# Effects of Sequential Mutations in an Antibody Fv Modelled Against a Probable Fe(2+)-Trafficking Protein

Target, probable Fe(2+)-trafficking protein (Terrabacteria group): MSRTVHCVKLGKDLPGLEEPPFPGALGERIYENVSAEAYELWKPHLTTIINHYGLNPADPETRRMLRQEMEAFFFGQENLEADNLSPDTVQQ

Starting binder, an antibody Fv numbered sequentially along each chain: VH: EVQLQESGTELVKPGASVKISCKASGYTYDLLEMHWVKQRPEQGLEWIGYILPSLGIIKYNEKFKVKATLTADQSSSTAYMQLNSLTSEDSAVYFCKRSHLLLGEFDYWGQGTTLTVSS VL: DIELTQSPSSLSASLGGKVTITCKASQDIKNFLGWYQHKPGKGPRLLIHYGNNLQPGIPSRFRGSGSGRDYSFSISNLEGGDIATYYCLQYNSGSTFGGGTKLEIK

In silico complex, binder last:
């Protein structure tokens, strides 16, 4: 049976990921707050970012920037203003 | 723990092709990359390219763009490198190495696959 | 196509001493440079990334420095376990290894 999360990106209760997508605070935050469906939506976006910047993903500074873009995609400014990222605000 | 197991040592004739495998275990993460490196004692290390299967990204060092073809099978956690039109200059040890798009772990290497091309 | 010129190609030094290896790029690589240690029969080991950032578990006697096109790597207080071949790697555009430096300790 799949677990259910309240998906902050899509604003409703949906099947969640079976495990955190990667370790660390961001991975756990995604696991608790982002549906499996929403997680898959960012992958084409990430591919576009990598190609737009001509990045070497193995580079630490690139990883920091990609983590920031991922956080913004799910929890931040693309869907809501970053300062409005609270449970009450994102449930919209 | 992360482990990478490469296919066995190969002895092949010039002009043939070979497919080297690299099976990963101990991983549950998304966004994993597999890099390939050629090592010859007199010429040192050369980066061949990488594959990131979950995003459909493959990048090659231009020197190897025709020589090598990178593929992956996510269901078996196995990456592959095919080398074509083999010559004696392709005799080398080939390493796979794991990285992660967001975590950047460059320090996980396979044991190496020795390829000998001789007539 | 970024070239890396690594110097010297070989070094001989005494236990407890210090060595320095240089790596010059054909163009600005913006600190996207790593240093690897490679011992026979083992896979390469990343020591330093982004020019001067030490990997976890690597002793501080290993040091990287430089910027732009010019980078240096040093090992202080040399130990017998430091016998290896050392490589720089640029990853600003594609990836390119330097030619390597064989270190012997007498």
């Amino acid at each position: 049976m799949s677990r259910t999360v309240h998906c902050v990106k899509l604003g409703k209760d949906l099947p969640g990921l079976e495990e955190p997508p990667f370790p660390g605070a961001l991975g756990e935050r995604i696991y608790e707050n982002v549906s499996a469906e929403a997680y898959e939506l960012w992958k084409p976006h990430l591919t576009t970012i990598i190609n737009h910047y001509g990045l070497n993903p193995a580079d630490p500074e690139t990883r920091r920037m990609l983590r920031q873009e991922m956080e913004a995609f799910f929890f931040g400014q693309e869907n809501l203003e970053a300062d409005n990222l609270s449970p009450d605000t994102v449930q919209q | 723990e992360v482990q990478l197991q490469e296919s066995g040592t190969e002895l092949v004739k010039p002009g043939a092709s070979v497919k080297i495998s690299c099976k990963a275990s101990g991983y549950t993460y998304d966004l994993l990359e597999m890099h390939w490196v050629k090592q010859r004692p007199e010429q040192g290390l050369e980066w061949i390219g990488y594959i990131l299967p979950s995003l459909g990204i493959i990048k090659y060092n231009e020197k190897f763009k025709v020589k090598a073809t990178l593929t992956a099978d996510q269901s078996s956690s196995t990456a592959y490198m095919q080398l074509n039109s083999l010559t004696s200059e392709d005799s080398a040890v080939y390493f796979c190495k794991r990285s992660h798009l967001l975590l950047g772990e460059f320090d996980y290497w396979g044991q190496g696959t020795t390829l000998t091309v001789s007539s | 196509d970024i070239e890396l010129t690594q110097s010297p190609s070989s070094l001989s030094a005494s236990l407890g001493g210090k060595v320095t290896i240089t790596c010059k790029a054909s163009q600005d690589i913006k600190n996207f440079l790593g240093w690897y240690q490679h011992k026979p029969g083992k896979g390469p080991r990343l020591l330093i990334h982004y020019g001067n950032n030490l990997q976890p578990g690597i002793p501080s006697r290993f040091r990287g420095s430089g910027s732009g096109r010019d980078y240096s790597f040093s090992i202080s207080n040399l130990e017998g376990g430091d016998i290896a071949t050392y490589y720089c790697l640029q990853y600003n555009s594609g990836s390119t290894f330097g030619g390597g430096t064989k270190l012997e300790i007498k």

Nothing here was tested at the bench: the structures and every effect on binding are computed predictions.

## 1. Round 1: heavy-chain Tyr29→Asn, Glu33→Leu and Leu101→Gly

Given heavy-chain Tyr29→Asn, Glu33→Leu and Leu101→Gly, the model would expect binding that is diminished. In the baseline, CDR-H1 Tyr29 lies against target Phe22 and Pro23, while CDR-H3 Leu101 fills a nonpolar area formed by target Leu46, Ile50, Pro57 and Leu66. Glu33 makes only marginal contact with target Pro57. The mutant's placement is uncertain, so its new contacts cannot be read. A likely contributor is the loss of the Leu101 side chain, since glycine offers almost nothing to bury. The starting design remains the baseline.

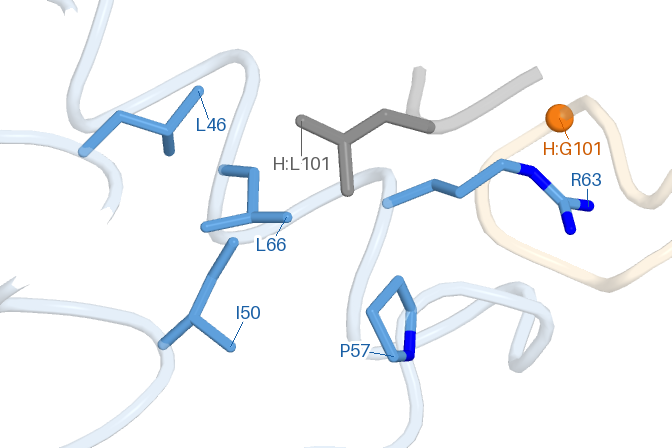
Close-up of heavy-chain Leu101→Gly, with the variant laid onto the earlier design's pose: old side chain gray, new one orange, and target residues including Leu46, Ile50, Pro57 and Leu66 blue. Here and below, any dashes link polar atoms that lie close in one sampled model; the text goes by what most predictions agree on, which may be fewer bonds.

## 2. Round 2: heavy-chain Tyr29→Asp, Tyr50→Asn and Leu101→Pro

The heavy-chain Tyr29→Asp, Tyr50→Asn, Leu101→Pro mutant should, by prediction, bind the target less avidly than the baseline. Three nonpolar contacts are at stake: Tyr29 on target Phe22 and Pro23, CDR-H2 Tyr50 on target Pro57, and Leu101 on target Leu46, Ile50, Pro57 and Leu66. The mutant has no reliable modelled pose. Asp and Asn are small and polar, which probably suits these proline and aromatic surfaces less well than tyrosine does. The mutations are not kept, and their separate shares are unknown.

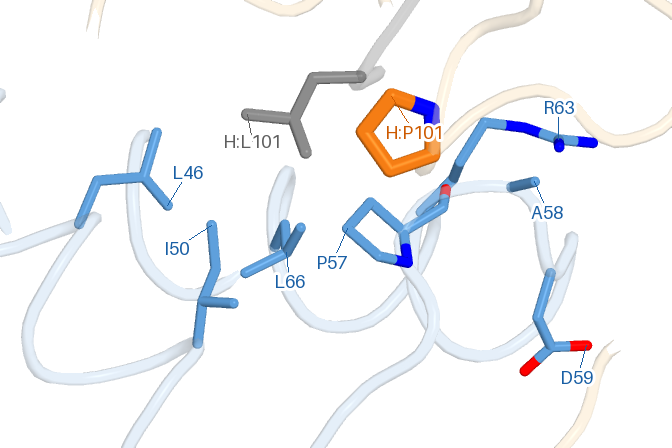
Close-up of heavy-chain Leu101→Pro, with the variant laid onto the earlier design's pose, near target Leu46, Pro57, Arg63 and Leu66.

## 3. Round 3: heavy-chain Leu31→Tyr and His100→Glu

Against the baseline, the heavy-chain Leu31→Tyr, His100→Glu variant is predicted to lose on affinity. CDR-H1 Leu31 rests on target Trp42, and CDR-H3 His100 rests on target Phe22. Where the two new side chains go is not predicted with confidence. One plausible reason for the loss is that Glu100 would set a negative charge against the nonpolar ring of Phe22. The effect of Tyr31 cannot be separated from it, and the baseline stands.

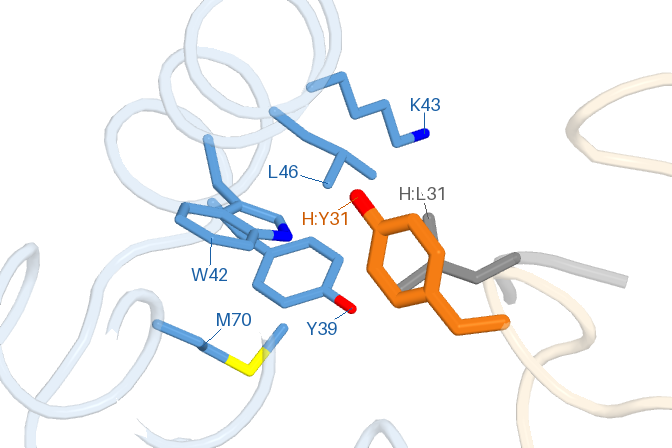
Close-up of heavy-chain Leu31→Tyr, with target Tyr39, Trp42, Lys43, Leu46 and Met70.

## 4. Round 4: heavy-chain Tyr50→Trp and light-chain Gly51→Thr

Introduced into this binder, heavy-chain Tyr50→Trp with light-chain Gly51→Thr is predicted to be a large improvement for binding. The contact lists hardly show why. Heavy-chain residue 50 touches target Pro57 both before and after, and light-chain residue 51, in CDR-L2, has no steady contact with the target in either form. Tryptophan's larger aromatic surface may cover the proline better, but this is an inference, and the two mutations are not tested apart. Both are carried forward in the new baseline.

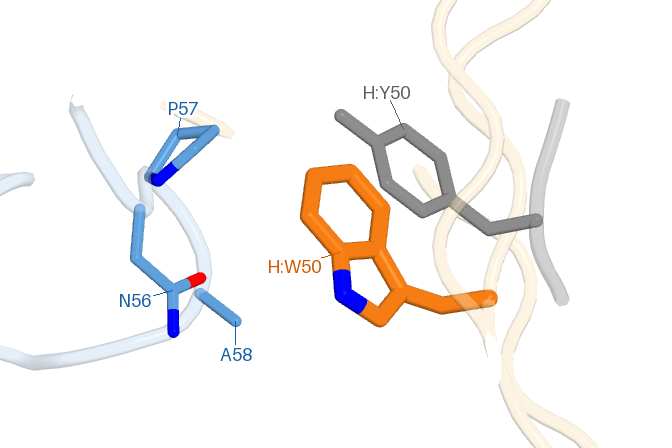
Close-up of heavy-chain Tyr50→Trp, with target Asn56, Pro57 and Ala58.

## 5. Round 5: heavy-chain Leu102→Ile and Gly104→Ser

Modeling suggests that, upon heavy-chain Leu102→Ile and Gly104→Ser, the binder loses affinity for the target. CDR-H3 Leu102 sits among target Phe22, Leu66, Arg67 and Met70, and its backbone hydrogen-bonds to Arg67. Ile102 keeps that hydrogen bond and most of the packing, but not the contact with Met70. Gly104 only grazes target Arg63, and Ser104 has no lasting contact. The differently branched isoleucine may fill the site less completely. The baseline from Round 4 is retained.

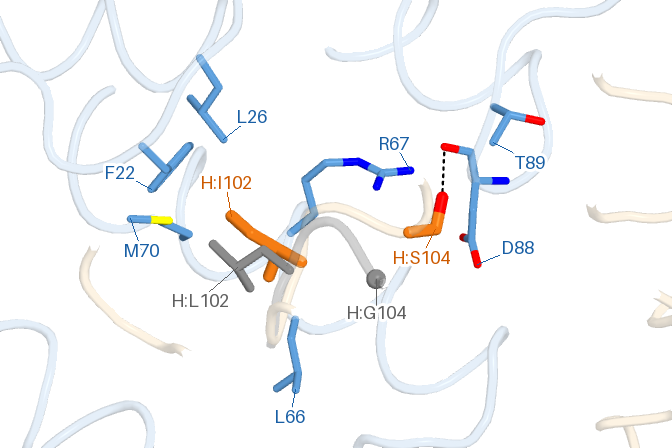
Close-up of heavy-chain Leu102→Ile and Gly104→Ser, with target Phe22, Leu66, Arg67 and Met70 among the residues drawn.

## 6. Round 6: heavy-chain Leu55→Trp and His100→Glu, light-chain Tyr91→Ile

Given heavy-chain Leu55→Trp and His100→Glu with light-chain Tyr91→Ile, the model would expect binding that is greatly diminished. In the baseline, CDR-H2 Leu55 covers target Lys43 and Leu46; His100 meets target Phe22 and makes a backbone hydrogen bond to Arg63; CDR-L3 Tyr91 lies on target Asp59 and Pro60. No dependable pose emerges for the mutant. As in Round 3, a charged Glu100 beside Phe22 is a plausible liability, though three sites change at once. None of the mutations is adopted.

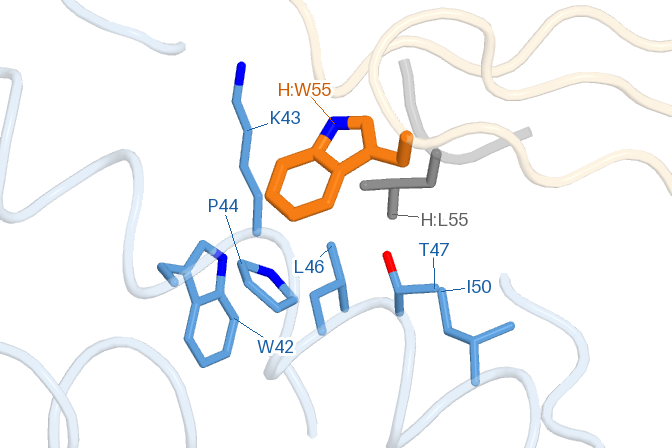
Close-up of heavy-chain Leu55→Trp, with target Trp42, Lys43, Leu46, Thr47 and Ile50 among the residues drawn.

## 7. Round 7: heavy-chain Tyr29→Trp, Leu31→Val and Leu102→Ile

The heavy-chain Tyr29→Trp, Leu31→Val, Leu102→Ile mutant should, by prediction, bind the target far less avidly than the baseline. The residues replaced are Tyr29 on target Phe22 and Pro23, Leu31 on target Trp42, and Leu102 on target Phe22, Leu66, Arg67 and Met70. All three replacements are nonpolar, so a loss of hydrophobic character does not explain the result. Shape and size may matter more, but the mutant's pose is too uncertain to show how. The baseline is unchanged.

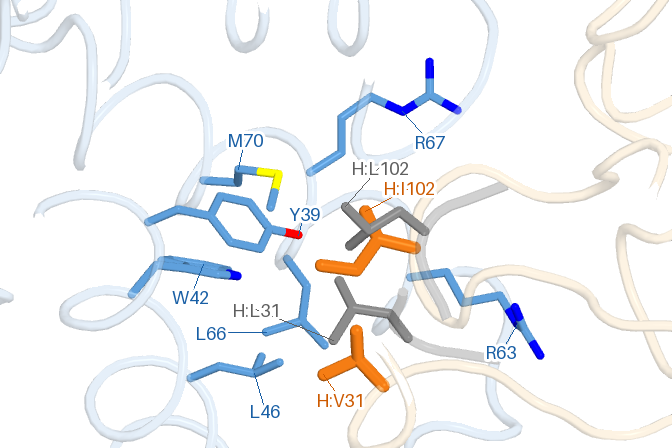
Close-up of heavy-chain Leu102→Ile and Leu31→Val, with target Trp42, Leu66, Arg67 and Met70 among the residues drawn.

## 8. Round 8: heavy-chain Trp50→Tyr and Gly104→Asp

Against the baseline, the heavy-chain Trp50→Tyr, Gly104→Asp variant is predicted to lose heavily on affinity. The first mutation restores the starting residue at position 50, where Trp50 covers target Pro57. The second puts a charged side chain at a CDR-H3 glycine that only brushes target Arg63. The model places neither new residue confidently. The result is compatible with a preference for tryptophan over tyrosine at position 50, but Asp104 could equally be responsible. Trp50 and Gly104 stay.

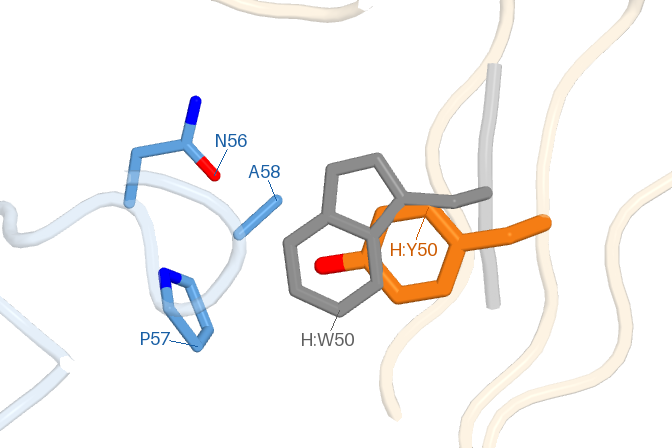
Close-up of heavy-chain Trp50→Tyr, with target Asn56, Pro57 and Ala58.

## 9. Round 9: heavy-chain Tyr29→Val and Leu103→Trp

Introduced into this binder, heavy-chain Tyr29→Val with Leu103→Trp is predicted to be a severe setback for binding. Tyr29 in CDR-H1 and Leu103 in CDR-H3 both rest on the same loop residues, target Phe22 and Pro23. The exchange makes one side chain smaller and the other much bulkier. Tryptophan may be too large for the space beside Phe22, but the unsettled pose leaves that unconfirmed. The baseline keeps Tyr29 and Leu103.

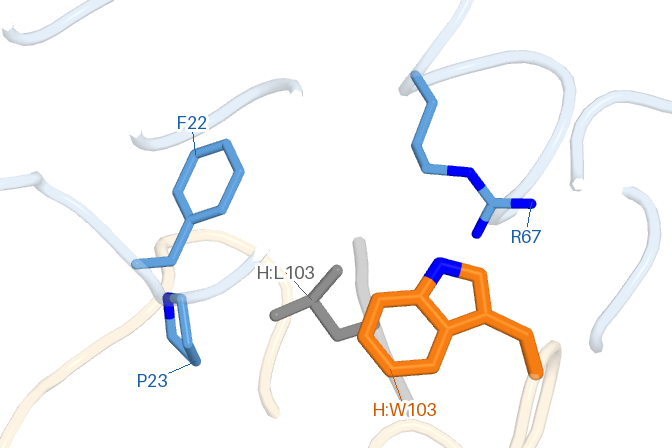
Close-up of heavy-chain Leu103→Trp, with the variant laid onto the earlier design's pose, near target Phe22, Pro23 and Arg67.

## 10. Round 10: heavy-chain Tyr29→Ser, Leu31→Phe and Leu103→Ser

Modeling suggests that, upon heavy-chain Tyr29→Ser, Leu31→Phe and Leu103→Ser, the binder gains much affinity for the target. The pose shifts. Tyr29 had packed on target Phe22 and Pro23; Ser29 now packs on Pro21 and its side chain hydrogen-bonds to that residue's backbone. Residue 31 moves from target Trp42 to Lys43 and Leu46, and Ser103 retains contact with Phe22 but not Pro23. Elsewhere, heavy-chain Tyr27 gains target Glu19 and Pro21, and Leu55 gains Pro57, while Asp30 gives up its contacts with Pro21 and Tyr39. The smaller serines may allow this closer arrangement, though no single mutation can be credited. All three join the baseline.

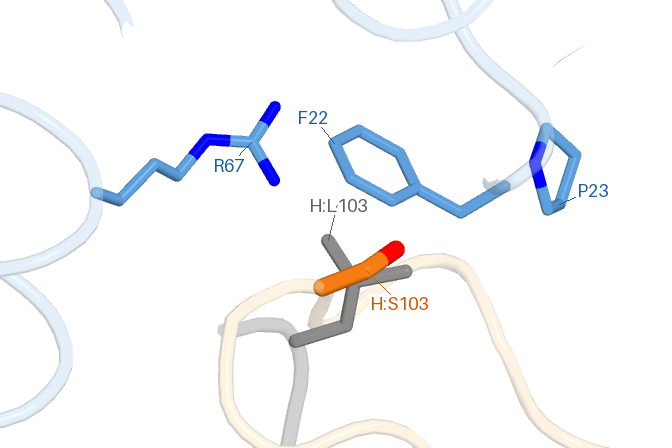
Close-up of heavy-chain Leu103→Ser, with target Phe22, Pro23 and Arg67.

## 11. Round 11: heavy-chain Ser29→Phe, Asp30→Glu and Ser103→Met

Given heavy-chain Ser29→Phe, Asp30→Glu and Ser103→Met, the model would expect binding that is greatly diminished. The predicted binder moves to a different pose. Phe29 leaves target Pro21 for Glu69 and Ala72, Glu30 leaves Lys43 for a salt bridge with Arg64, and Met103 trades Phe22 for His45, Ala72 and Phe73. New contacts therefore do not guarantee better predicted binding. Two bulky nonpolar side chains in place of serines may be incompatible with the earlier arrangement. The serines and Asp30 remain.

## 12. Round 12: heavy-chain Asp30→Glu, Leu55→Phe and Leu101→Pro

The heavy-chain Asp30→Glu, Leu55→Phe, Leu101→Pro mutant should, by prediction, bind the target far less avidly than the baseline. Asp30 contacts target Lys43, Leu55 covers Pro57, and Leu101 spans Pro57 and Arg63. The mutant's contacts are not resolved. Glu30 keeps the negative charge and Phe55 stays nonpolar, so neither change has an obvious chemical fault; proline's rigid ring may disturb the CDR-H3 loop. The baseline is kept.

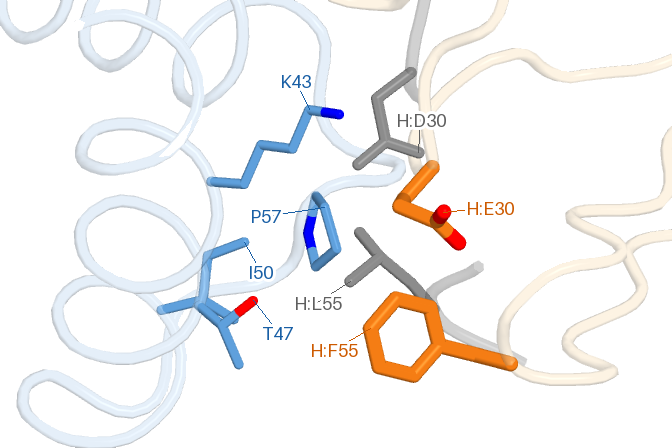
Close-up of heavy-chain Leu55→Phe and Asp30→Glu, with the variant laid onto the earlier design's pose, near target Lys43, Thr47, Ile50 and Pro57.

## 13. Round 13: heavy-chain Tyr27→Ile and Ser29→Tyr, light-chain Tyr91→Phe

Against the baseline, the variant with heavy-chain Tyr27→Ile and Ser29→Tyr and light-chain Tyr91→Phe is predicted to lose heavily on affinity. Ile27 retains only slight contact with target Glu19 and drops Pro21. Tyr29 gains contacts with Glu19 and Pro20, and its side chain now hydrogen-bonds to the backbone of Pro20 instead of Pro21. Phe91 packs on Pro60, and Asp30 gains a salt bridge with Lys43. Against these gains, heavy-chain Glu105 loses its salt bridge with Arg67, a plausible cost. The mutations are dropped.

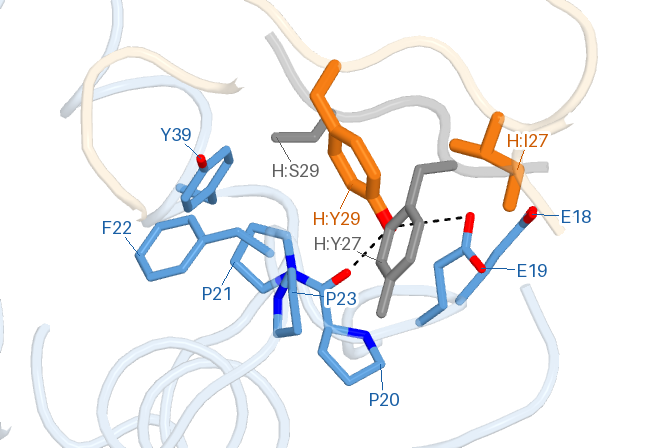
Close-up of heavy-chain Ser29→Tyr and Tyr27→Ile, with target Glu19, Pro20, Pro21 and Phe22 among the residues drawn.

## 14. Round 14: heavy-chain Gly104→Leu, light-chain Lys30→Arg and Tyr91→Arg

Introduced into this binder, heavy-chain Gly104→Leu with light-chain Lys30→Arg and Tyr91→Arg is predicted to be a severe setback for binding. All three original residues sit at the margin: Gly104 near target Arg67, Lys30 near Glu61 and Tyr91 near Pro60. In the mutant's different pose, none of the replacements holds a steady contact. Leucine's bulk at the glycine position may be hard to accommodate, but the contacts do not identify the cause. The baseline is unchanged.

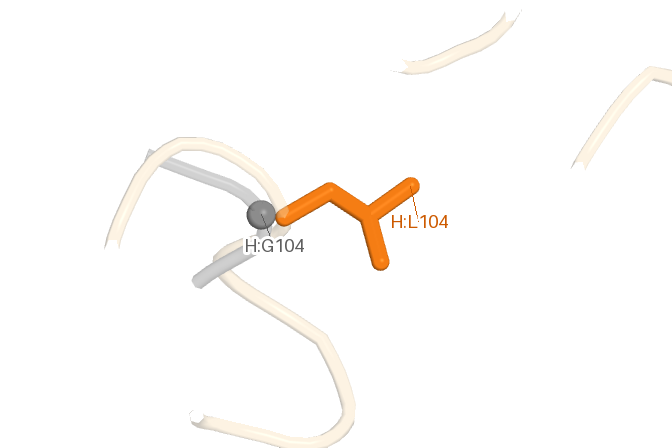
Close-up of heavy-chain Gly104→Leu, with the old binder laid onto the new pose and no target residue close enough to be drawn.

## 15. Round 15: heavy-chain Leu101→Asp and light-chain Phe32→Met

Modeling suggests that, upon heavy-chain Leu101→Asp and light-chain Phe32→Met, the binder loses much affinity for the target. Leu101 bears on target Pro57 and Arg63; CDR-L1 Phe32 lies across Pro60, Glu61 and Arg64. The new pose is not trustworthy. Asp101 could in principle attract Arg63, but a charged side chain is a poor match for Pro57, which may outweigh that benefit. Leu101 and Phe32 are retained.

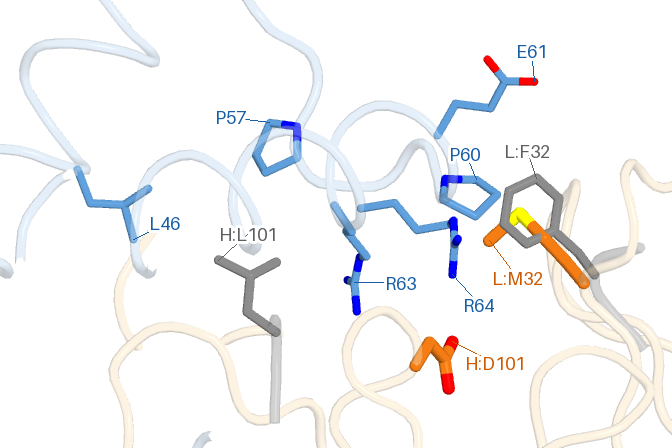
Close-up of heavy-chain Leu101→Asp and light-chain Phe32→Met, with the variant laid onto the earlier design's pose, near target Pro57, Pro60, Glu61, Arg63 and Arg64.

## 16. Round 16: heavy-chain Thr28→Val and Glu105→Val, light-chain Phe32→Leu

Given heavy-chain Thr28→Val and Glu105→Val with light-chain Phe32→Leu, the model would expect binding that is greatly diminished. The baseline has a hydrogen bond from the Thr28 backbone to target Glu19, a salt bridge from Glu105 to Arg67, and Phe32 packed on Pro60, Glu61 and Arg64. The mutant adopts another pose in which all three positions lack steady contacts. Valine is uncharged and cannot replace the Glu105 salt bridge, a likely part of the loss. The baseline persists.

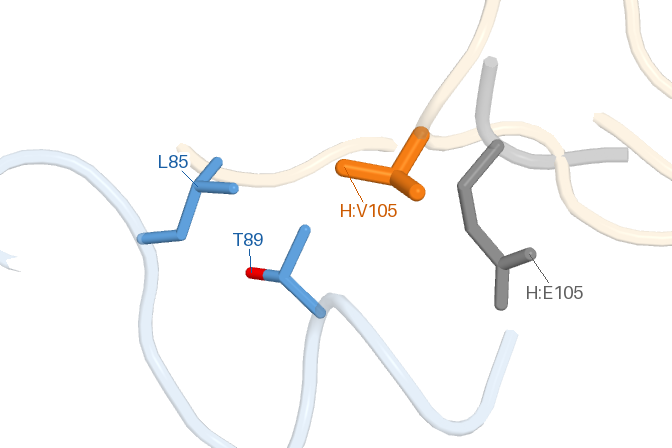
Close-up of heavy-chain Glu105→Val, with the old binder laid onto the new pose, near target Leu85 and Thr89.

## 17. Round 17: heavy-chain Leu101→Tyr and light-chain Tyr50→Gly

The mutant with heavy-chain Leu101→Tyr and light-chain Tyr50→Gly should, by prediction, bind the target far less avidly than the baseline. Tyr101 abandons target Pro57 and Arg63 for Thr48, Ile49, His52 and Tyr53 in a different pose. In CDR-L2, light-chain Tyr50 had packed on Arg64; Gly50 has no side chain with which to do so. That lost surface may contribute, alongside the larger residue at 101. Neither mutation is kept.

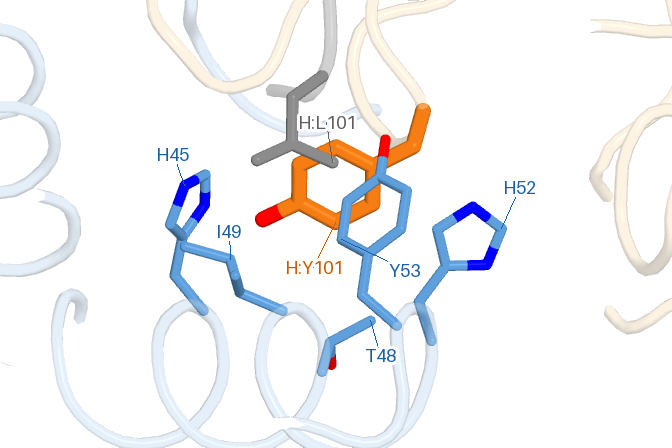
Close-up of heavy-chain Leu101→Tyr, with the old binder laid onto the new pose, near target His45, Thr48, Ile49, His52 and Tyr53.

## 18. Round 18: heavy-chain Glu33→Gly and Leu101→Ile

Against the baseline, the heavy-chain Glu33→Gly, Leu101→Ile variant is predicted to lose heavily on affinity. CDR-H1 Glu33 forms a salt bridge with target Arg63, and Leu101 packs on Pro57 and that same arginine. The model gives no clear position for the replacements. Glycine cannot supply the negative charge that pairs with Arg63, which is a reasonable partial explanation; the contribution of Ile101 remains unknown. The baseline is not replaced.

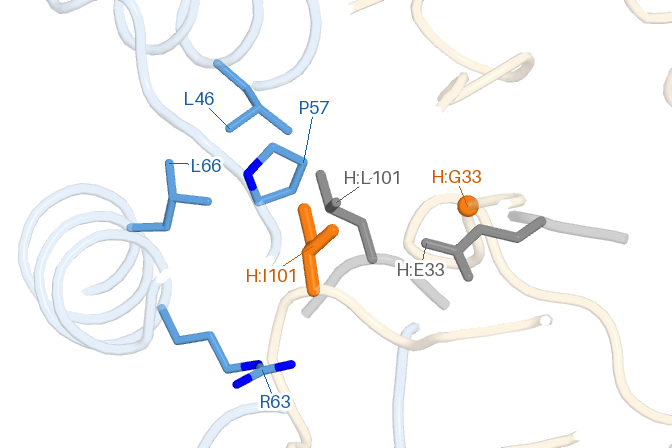
Close-up of heavy-chain Leu101→Ile and Glu33→Gly, with target Leu46, Pro57, Arg63 and Leu66.

## Final design

The best design is that of Round 10, predicted to bind far better than the starting binder. It carries heavy-chain Tyr29→Ser, Leu31→Phe, Tyr50→Trp and Leu103→Ser, and light-chain Gly51→Thr.

Final binder: VH: EVQLQESGTELVKPGASVKISCKASGYTSDFLEMHWVKQRPEQGLEWIGWILPSLGIIKYNEKFKVKATLTADQSSSTAYMQLNSLTSEDSAVYFCKRSHLLSGEFDYWGQGTTLTVSS VL: DIELTQSPSSLSASLGGKVTITCKASQDIKNFLGWYQHKPGKGPRLLIHYTNNLQPGIPSRFRGSGSGRDYSFSISNLEGGDIATYYCLQYNSGSTFGGGTKLEIK

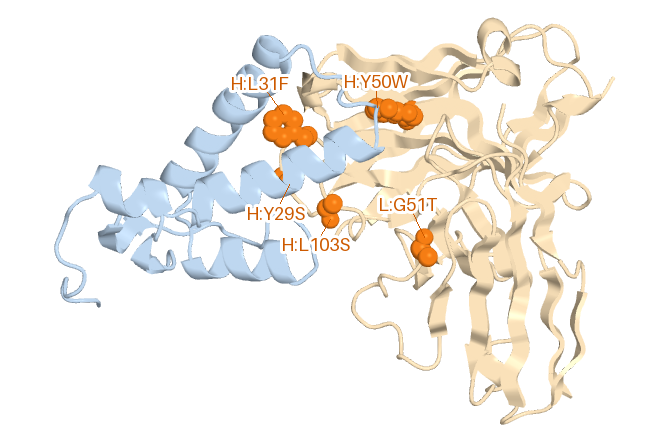
The whole final complex, with the target pale blue, the binder pale orange and the side chains that differ from the start shown as orange spheres.

## What this target wants from a binder

The predictions favor a heavy-chain-led interface with nonpolar side chains over target Phe22, Pro57, Leu46, Leu66 and Met70. Leucine is the best residue seen at heavy-chain 101 and 102: every replacement tried there falls in a losing combination, including the conservative change to isoleucine. Tryptophan at 50 and phenylalanine at 31 belong to winning combinations, but neither is proven alone. At 55, leucine is favored over the larger aromatics tried.

Near the Glu19–Pro23 loop, the predictions favor compact serines at 29 and 103 together with Tyr27. Small polar character alone is not enough, since Asn29 appears in a losing set, and bulky residues at either position lose in the company of other changes. Around the target's arginines, acidic side chains look useful: Glu33 faces Arg63 and Glu105 faces Arg67. Acid is not welcome everywhere, as Glu100 beside Phe22 and Asp101 beside Pro57 both occur in losing designs.

On the light chain, Phe32 and Tyr50 provide supporting surface over Pro60, Glu61 and Arg64, and are best left in place. Gly104 in CDR-H3 is also best kept, since serine, aspartate and leucine there all accompany losses. Because nearly every round combines mutations, these are preferences to test singly, not settled rules.